# A nanobody against an Acidobacteriaceae dual specificity phosphatase

The starting design is a 118-residue nanobody whose CDR3 lies against helices of the target, the catalytic domain of a dual specificity phosphatase from Acidobacteriaceae. Its CDR1, CDR2 and framework reach a neighboring loop and the target's C-terminal end.

Target sequence: MIQVYPNLFVGSQDDYEMGRNEFGSWLVIQACKEPYHRQALGYTGRAVSKDHPEYLIAKRDNRLILNLVDAADPAYIPDEIMDTAISEIHAALARGQQVFVHCNQGHSRSPAIAMLYMGTHTDVLPLSFEDARVTFSGIYPPFAPAGGTSGFLRRRWLLLR

Starting nanobody: QVQLVESGGGLVRPGGSLRLSCAASGSIFSSAHMGWYRQAPGKQRELVARILTSGGTRYADSVKGRFTISRDNAKNAVYLQMNSLKPEDTAVYYCNAMDPFRPLSHYWGQGTQVTVSS

Predicted structure:
Amino acid sequence: MIQVYPNLFVGSQDDYEMGRNEFGSWLVIQACKEPYHRQALGYTGRAVSKDHPEYLIAKRDNRLILNLVDAADPAYIPDEIMDTAISEIHAALARGQQVFVHCNQGHSRSPAIAMLYMGTHTDVLPLSFEDARVTFSGIYPPFAPAGGTSGFLRRRWLLLR
Amino acid sequence: QVQLVESGGGLVRPGGSLRLSCAASGSIFSSAHMGWYRQAPGKQRELVARILTSGGTRYADSVKGRFTISRDNAKNAVYLQMNSLKPEDTAVYYCNAMDPFRPLSHYWGQGTQVTVSS
């Protein structure tokens, strides 16, 4: 896992599972429908009802568990999921807590959440999306966003200016 | 809810200075990211400056080195010091607050006119 901002770390599912016993005092954000959101709700079928109160987001102890897949189309990434994630990062960092954001491979969903946080709540990234992506790729070299996450970030950067 | 009231606009000659003030009401001022936007006739509203709850600042390239944003949490106030004003700075200036728990939710003031002309 890689530190991208003071007390903010990004990585993969493997990073989480290898360090699992060390995160007890951390906020852990799991940007993974599979397996973590499915496990949290306890369903075995293809999907749970959209009316389920935890359909988008489940909280379990120190874990914020997101129903997020690495979609090709930004229309499949809800603003509510991303905004809840970055607001929880903001609150956790304000109280001096360490935060780990991970997805399955650590290339798209989890770094996209961290980049959105850094654009929204900090002054460390440029207001141009293209420049911000270059700057963030330097901070987090594994960054390889899918079309959905890239398009979502581009739209959100336009709203910042 | 947050209410924002701007003041300090007016007519000034090129090279002059103005200080804009924004009085904020509401219990979340110290937890909000604050900013100034401007809109010239026929143009889109654009960010001028932002000040985070941390005190971190961001500026549009067109105003860097000339404008300074500041906040006074004890007075629930945000300021924009504008120096070396140019005719292209002529616009309505809006105070803005962003709720950090609802980042798409912004609060806006009514605006104050700044006119830079000889």
């Amino acid at each position: 896992m890689i530190q991208v901002y003071p007390n903010l770390f990004v990585g993969s599912q493997d990073d989480y599972e290898m360090g699992r016993n060390e995160f007890g005092s951390w906020l852990v954000i799991q940007a993974c429908k599979e397996p973590y959101h499915r496990q949290a709700l306890g369903y075995t079928g293809r999907a749970v009802s959209k009316d389920h109160p935890e359909y988008l987001i489940a909280k379990r102890d120190n874990r914020l568990i997101l129903n997020l897949v690495d979609a090709a189309d930004p229309a499949y990434i809800p603003d509510e999921i991303m905004d809840t994630a970055i607001s929880e990062i903001h609150a956790a960092l304000a109280r001096g807590q360490q935060v780990f954001v991970h997805c399955n491979q650590g290339h798209s969903r989890s770094p996209a959440i961290a980049m959105l946080y850094m654009g929204t709540h900090t002054d460390v990234l440029p207001l141009s999306f293209e420049d911000a992506r270059v700057t963030f790729s330097g901070i987090y070299p594994p960054f390889a966003p899918a079309g959905g996450t890239s398009g979502f970030l581009r739209r959100r950067w336009l709203l910042l200016r | 809810q947050v209410q924002l009231v701007e003041s300090g606009g007016g007519l000034v000659r090129p090279g002059g200075s103005l200080r804009l003030s924004c009085a904020a009401s509401g219990s979340i001022f110290s937890s909000a990211h604050m900013g100034w936007y401007r809109q010239a006739p026929g143009k889109q509203r654009e960010l001028v400056a932002r000040i985070l709850t941390s005190g971190g600042t961001r500026y549009a390239d067109s105003v860097k080195g000339r404008f300074t944003i500041s906040r006074d949490n004890a007075k629930n106030a945000v300021y924009l010091q504008m120096n070396s004003l140019k005719p292209e700075d002529t616009a309505v200036y809006y105070c803005n607050a962003m709720d950090p728990f609802r980042p798409l939710s912004h609060y806006w003031g009514q605006g104050t006119q700044v006119t830079v002309s000889s």

Numbering runs sequentially along each chain, rather than by an antibody scheme. Every structure and every effect on binding here is computed, not measured. Each variant is compared with the reference, the best design up to that point.

## CDR3 position 104 and the CDR2 arginines

We begin with L104Q in CDR3, where the binder's leucine rests against the target's Asp79 and Arg156. Under this edit, predicted affinity goes down sharply. The variant has no reliable placement on the target. Although both neighbors are charged, the site probably favors a nonpolar side chain against their aliphatic portions.

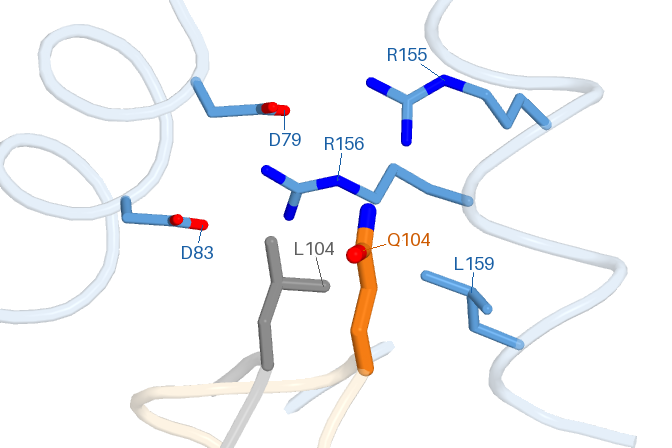
L104Q near the target's Asp79 and Arg156, with the old side chain gray, the new one orange and target residues blue. These views use one predicted model apiece and draw its polar contacts as dashes; only those that persist from model to model count as bonds in the text.

R50Y replaces a CDR2 arginine that hydrogen-bonds to the backbone of the target's Leu160. The prediction is strongly unfavorable. Again no trustworthy complex emerges, perhaps because a rigid ring cannot reproduce arginine's flexible reach and positive charge.

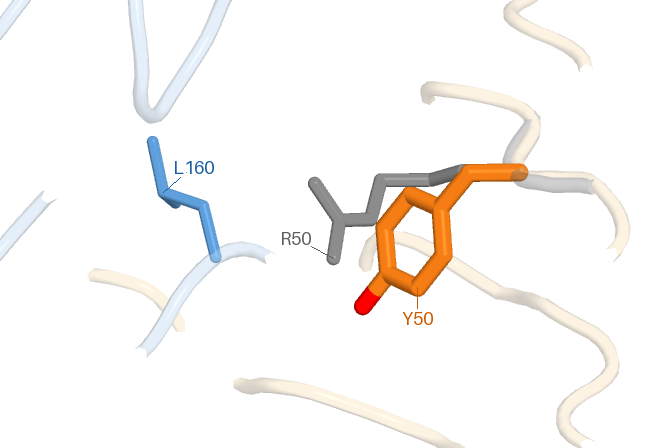
R50Y beside the target's Leu160, with the variant laid onto the earlier design's pose.

R58L changes another CDR2 arginine, which hydrogen-bonds to the target backbone at Gly119, Leu125 and Pro126 and lies against Asp123 and Leu127. Here predicted binding gets better, and this variant becomes the reference. Leucine keeps only the packing on Asp123, while the binder's framework Tyr37 gains a hydrogen bond to the target's Leu160 backbone. Arginine's bonds may not have repaid the cost of burying its charge.

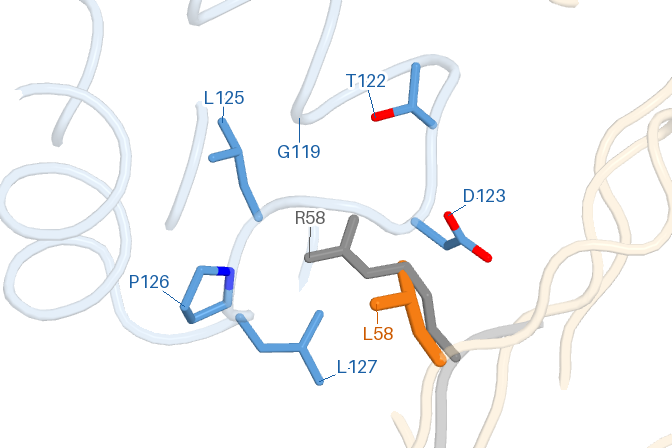
R58L beside the target's Gly119, Asp123, Leu125, Pro126 and Leu127.

## CDR3 along the target's helices

F101T alters a binder residue whose backbone hydrogen-bonds to the target's Ser87. Under F101T, modelled affinity goes down. Threonine only grazes Ser87, and the bond is gone. Since that was a main-chain contact, the ring may help indirectly by shaping the loop.

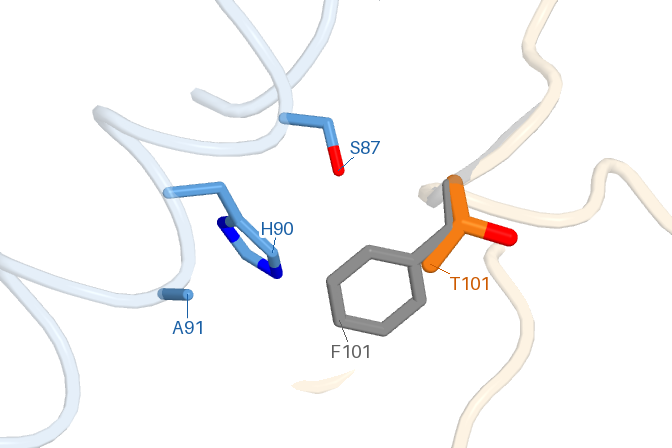
F101T near the target's Ser87, His90 and Ala91.

F101Y adds a hydroxyl to that same phenylalanine by the target's Ser87. It has essentially no predicted effect and is not kept. The Ser87 bond survives, and the binder's Leu47 gains a main-chain hydrogen bond with the target's Arg161. Either aromatic ring appears to serve.

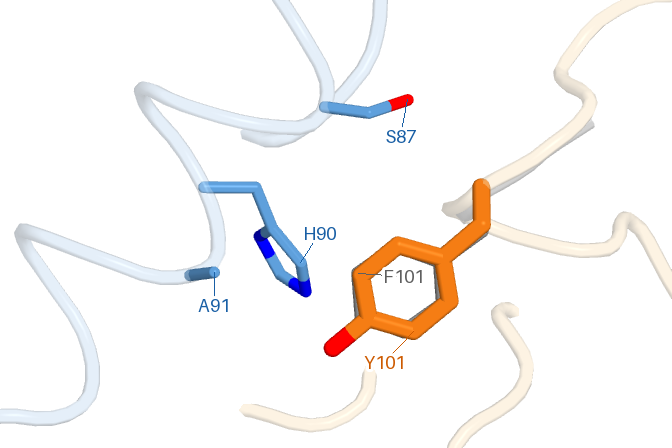
F101Y near the target's Ser87, His90 and Ala91.

P103M replaces a binder proline nestled against the target's Asp83, Ile86 and Thr120. When it comes to this edit, computed binding gets worse. Methionine packs on Asp79 instead, and its backbone bonds to Asp83. Elsewhere, the binder's His33 leaves the target's His121 for the Thr120 backbone, and the binder's Tyr37 moves from the target's Leu160 to Arg161. Proline's compact ring seems to set how the whole nanobody sits.

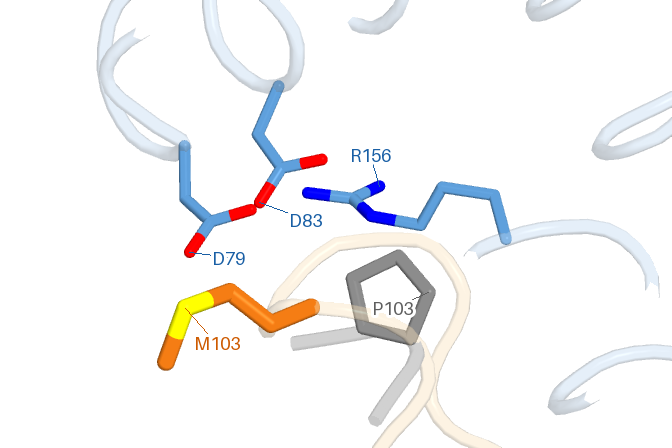
P103M near the target's Asp79, Asp83 and Arg156, with the old binder laid onto the new pose.

## CDR1 and CDR2 near the target's His121 and Leu160

R50S shortens the binder arginine that reaches the target's Leu160 backbone. Predicted affinity falls steeply. The model cannot settle on a pose, and serine is presumably too short to bridge the gap.

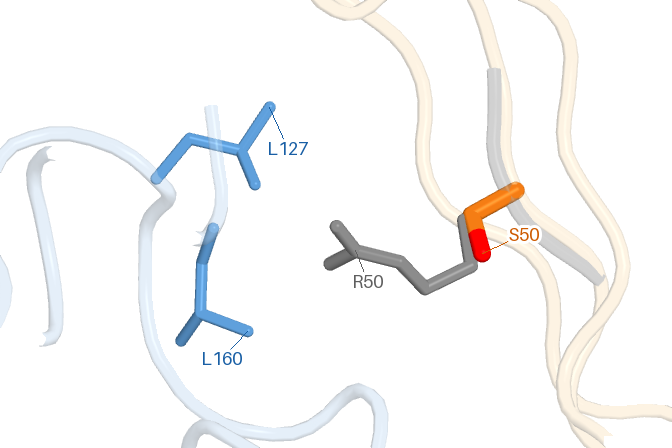
R50S near the target's Leu127 and Leu160, with the variant laid onto the earlier design's pose.

The next variant pairs H33T with F101Y. The binder's His33, in CDR1, both packs against and hydrogen-bonds to the target's His121, while its Phe101 has the backbone bond to Ser87. The pair is computed to be very unfavorable. Tyr101 retains its bond, but Thr33 finds no lasting partner. The binder's Arg50 switches from the target's Leu160 to the Gly119 and Thr120 backbone, and its Pro100 comes off the target's His90. Because F101Y alone is neutral, losing the histidine is the likely cause.

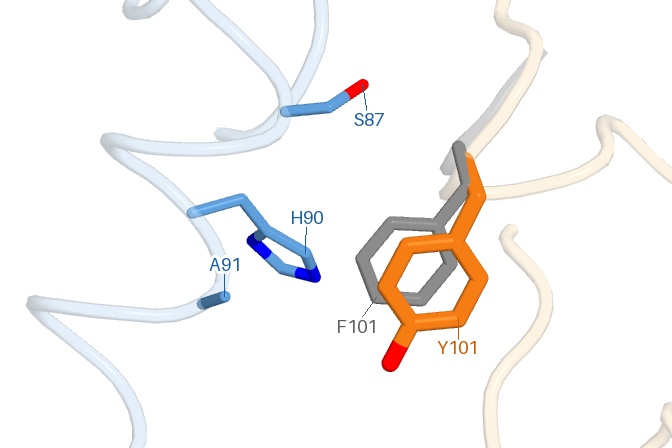
The F101Y edit of this pair, near the target's Ser87, His90 and Ala91.

R50M puts a long, uncharged side chain in place of the arginine bonded to the target's Leu160. Modelled binding gets much worse, with no dependable pose. Taken with tyrosine and serine, this suggests that the position needs both reach and a charged, hydrogen-donating tip.

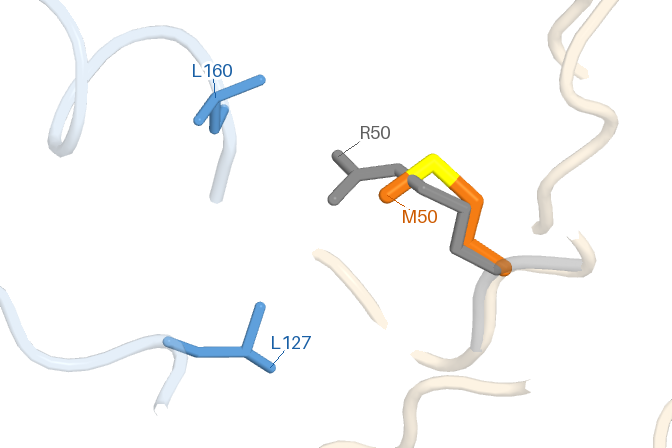
R50M near the target's Leu127 and Leu160, with the variant laid onto the earlier design's pose.

## The CDR3 prolines and CDR2 position 57

P100F replaces a binder proline that leans on the target's His90 and accepts a backbone hydrogen bond from Ser87. Under P100F, expected affinity drops a long way. Phenylalanine contacts the target's His90 and His121, but the Ser87 bond disappears. The added packing probably cannot make up for a bulkier, less constrained loop.

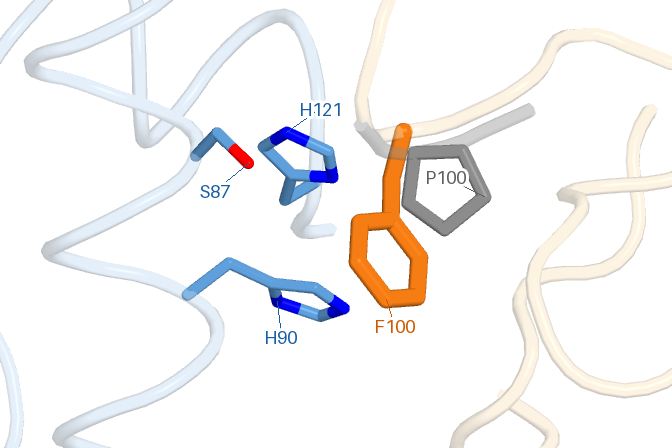
P100F among the target's Ser87, His90 and His121.

P103I puts a branched side chain where the binder's proline meets the target's Asp83, Ile86 and Thr120. This is predicted to be highly unfavorable. Isoleucine lies against the target's Arg156 and Leu159 instead, and the binder's His33 and Tyr37 shift just as they do with methionine. Both replacements abandon proline's site, so shape seems to matter more than hydrophobicity.

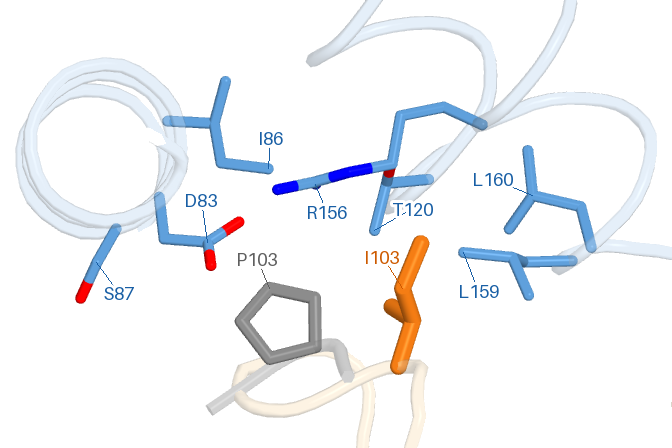
P103I with the target's Asp83, Ile86, Thr120, Arg156 and Leu159.

T57H and P100H come together. The binder's Thr57 just brushes the target's Asp123, and its Pro100 has the Ser87 and His90 contacts. For this pair, predicted binding gets far worse. His57 gains a backbone bond to Asp123, while His100 touches the target's His90 and His121 and loses Ser87. The binder's Pro103 also slips off the target's Ile86. The resemblance to P100F points toward position 100, though this variant cannot separate the edits.

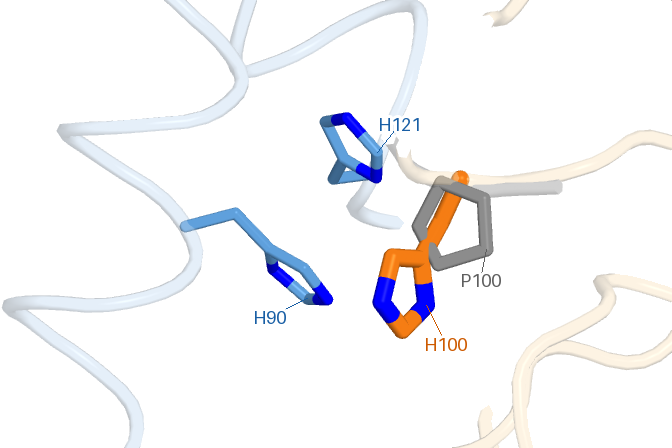
The P100H edit of this pair, beside the target's His90 and His121.

## The CDR2 turn and the flank of CDR3

T53Q lengthens a binder residue that only skims the target's His90. Under T53Q, computed affinity holds about steady, and the reference stands. Glutamine makes no persistent contact. The binder's Leu47 gains a main-chain bond with the target's Arg161, its Pro100 leaves His90, and its Arg50 trades the target's Leu160 backbone for that of Thr120. Arginine's exact partner thus seems negotiable.

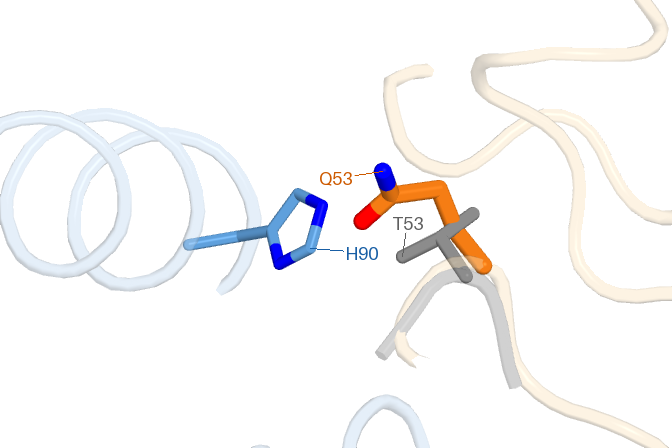
T53Q near the target's His90.

G56R adds a long, charged side chain at a binder glycine in marginal contact with the target's Asp123. The modelled effect is strongly unfavorable. Arginine packs against Asp123 and forms a salt bridge with it, yet the binder's Leu52 loses the target's His121. An exposed ion pair may be worth too little to offset disturbing the turn.

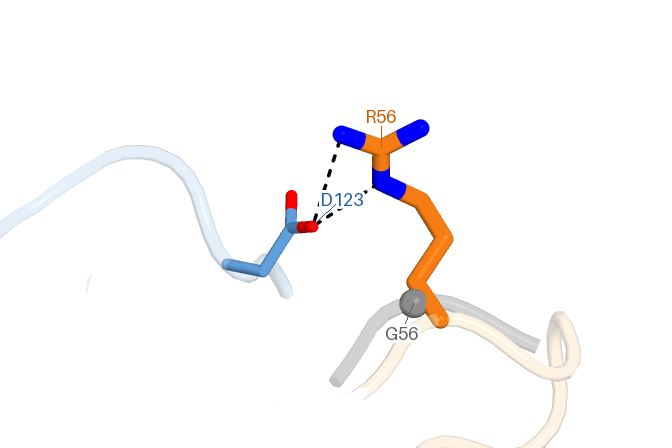
G56R beside the target's Asp123.

L104I swaps the binder leucine resting on the target's Asp79 and Arg156 for its isomer. With this edit, predicted binding gets better, giving a new reference. Isoleucine keeps those contacts, adds the target's Asp83 and Leu159, and bonds to Asp83 through its backbone, although the binder's Pro100 loses Ser87 and His90. Branching nearer the main chain probably fits better while preserving the nonpolar character that glutamine lacks.

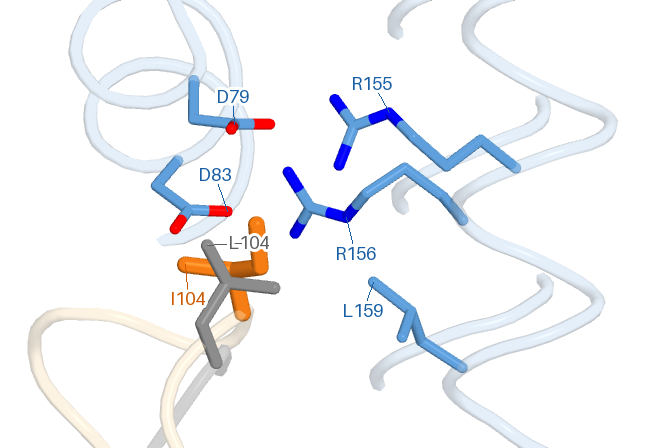
L104I among the target's Asp79, Asp83, Arg156 and Leu159.

T53D and G56N change binder residues that lightly touch the target's His90 and Asp123, respectively. Under the pair, predicted affinity goes up, and both are kept. Asp53 hydrogen-bonds to His90, while Asn56 remains at the fringe of Asp123. The binder's Leu58 gains the target's Leu127, its Pro100 recovers the Ser87 bond, and its Tyr37 moves from the Leu160 backbone to that of Leu159. Meanwhile the binder's Leu52 releases Asp123 and its Ile104 releases Leu159. A carboxylate suits histidine, and asparagine often suits glycine-like turns, but neither edit is tested alone.

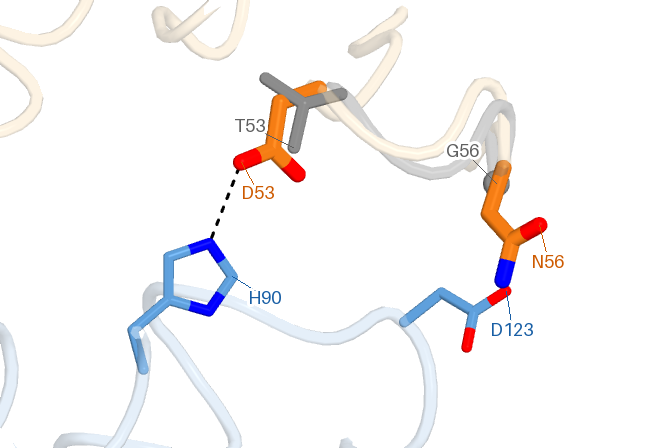
T53D and G56N near the target's His90 and Asp123.

## The whole interface

The best design carries T53D, G56N, R58L and L104I. It is predicted to bind far better than the start, with a confidently modelled interface.

Final nanobody: QVQLVESGGGLVRPGGSLRLSCAASGSIFSSAHMGWYRQAPGKQRELVARILDSGNTLYADSVKGRFTISRDNAKNAVYLQMNSLKPEDTAVYYCNAMDPFRPISHYWGQGTQVTVSS

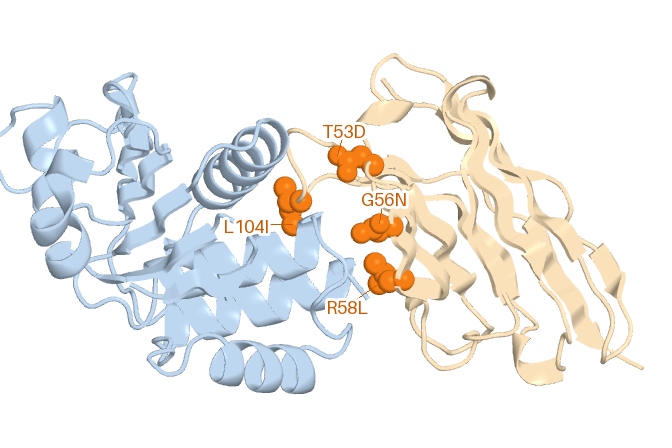
The final complex, with the target pale blue, the binder pale orange and side chains that differ from the start as orange spheres.

Along the target's helices, the predictions favor a CDR3 with prolines at 100 and 103, an aromatic residue at 101, and isoleucine at 104 against the target's Asp79, Asp83 and Arg156. They also favor the binder's His33 against the target's His121, its Arg50 within reach of the target backbone, and leucine at 58 by the target's Asp123 and Leu127. Aspartate at 53, facing the target's His90, and asparagine at 56 are supported only as a pair. The binder's Tyr37, Leu47, Leu52, Met98 and His106 complete the interface but are never varied.

The predictions argue against replacing either proline, His33 or Arg50, and against threonine at 101, glutamine at 104 or arginine at 56 and 58. On this surface, a new salt bridge or extra packing appears to count for little if it unseats the contacts around it.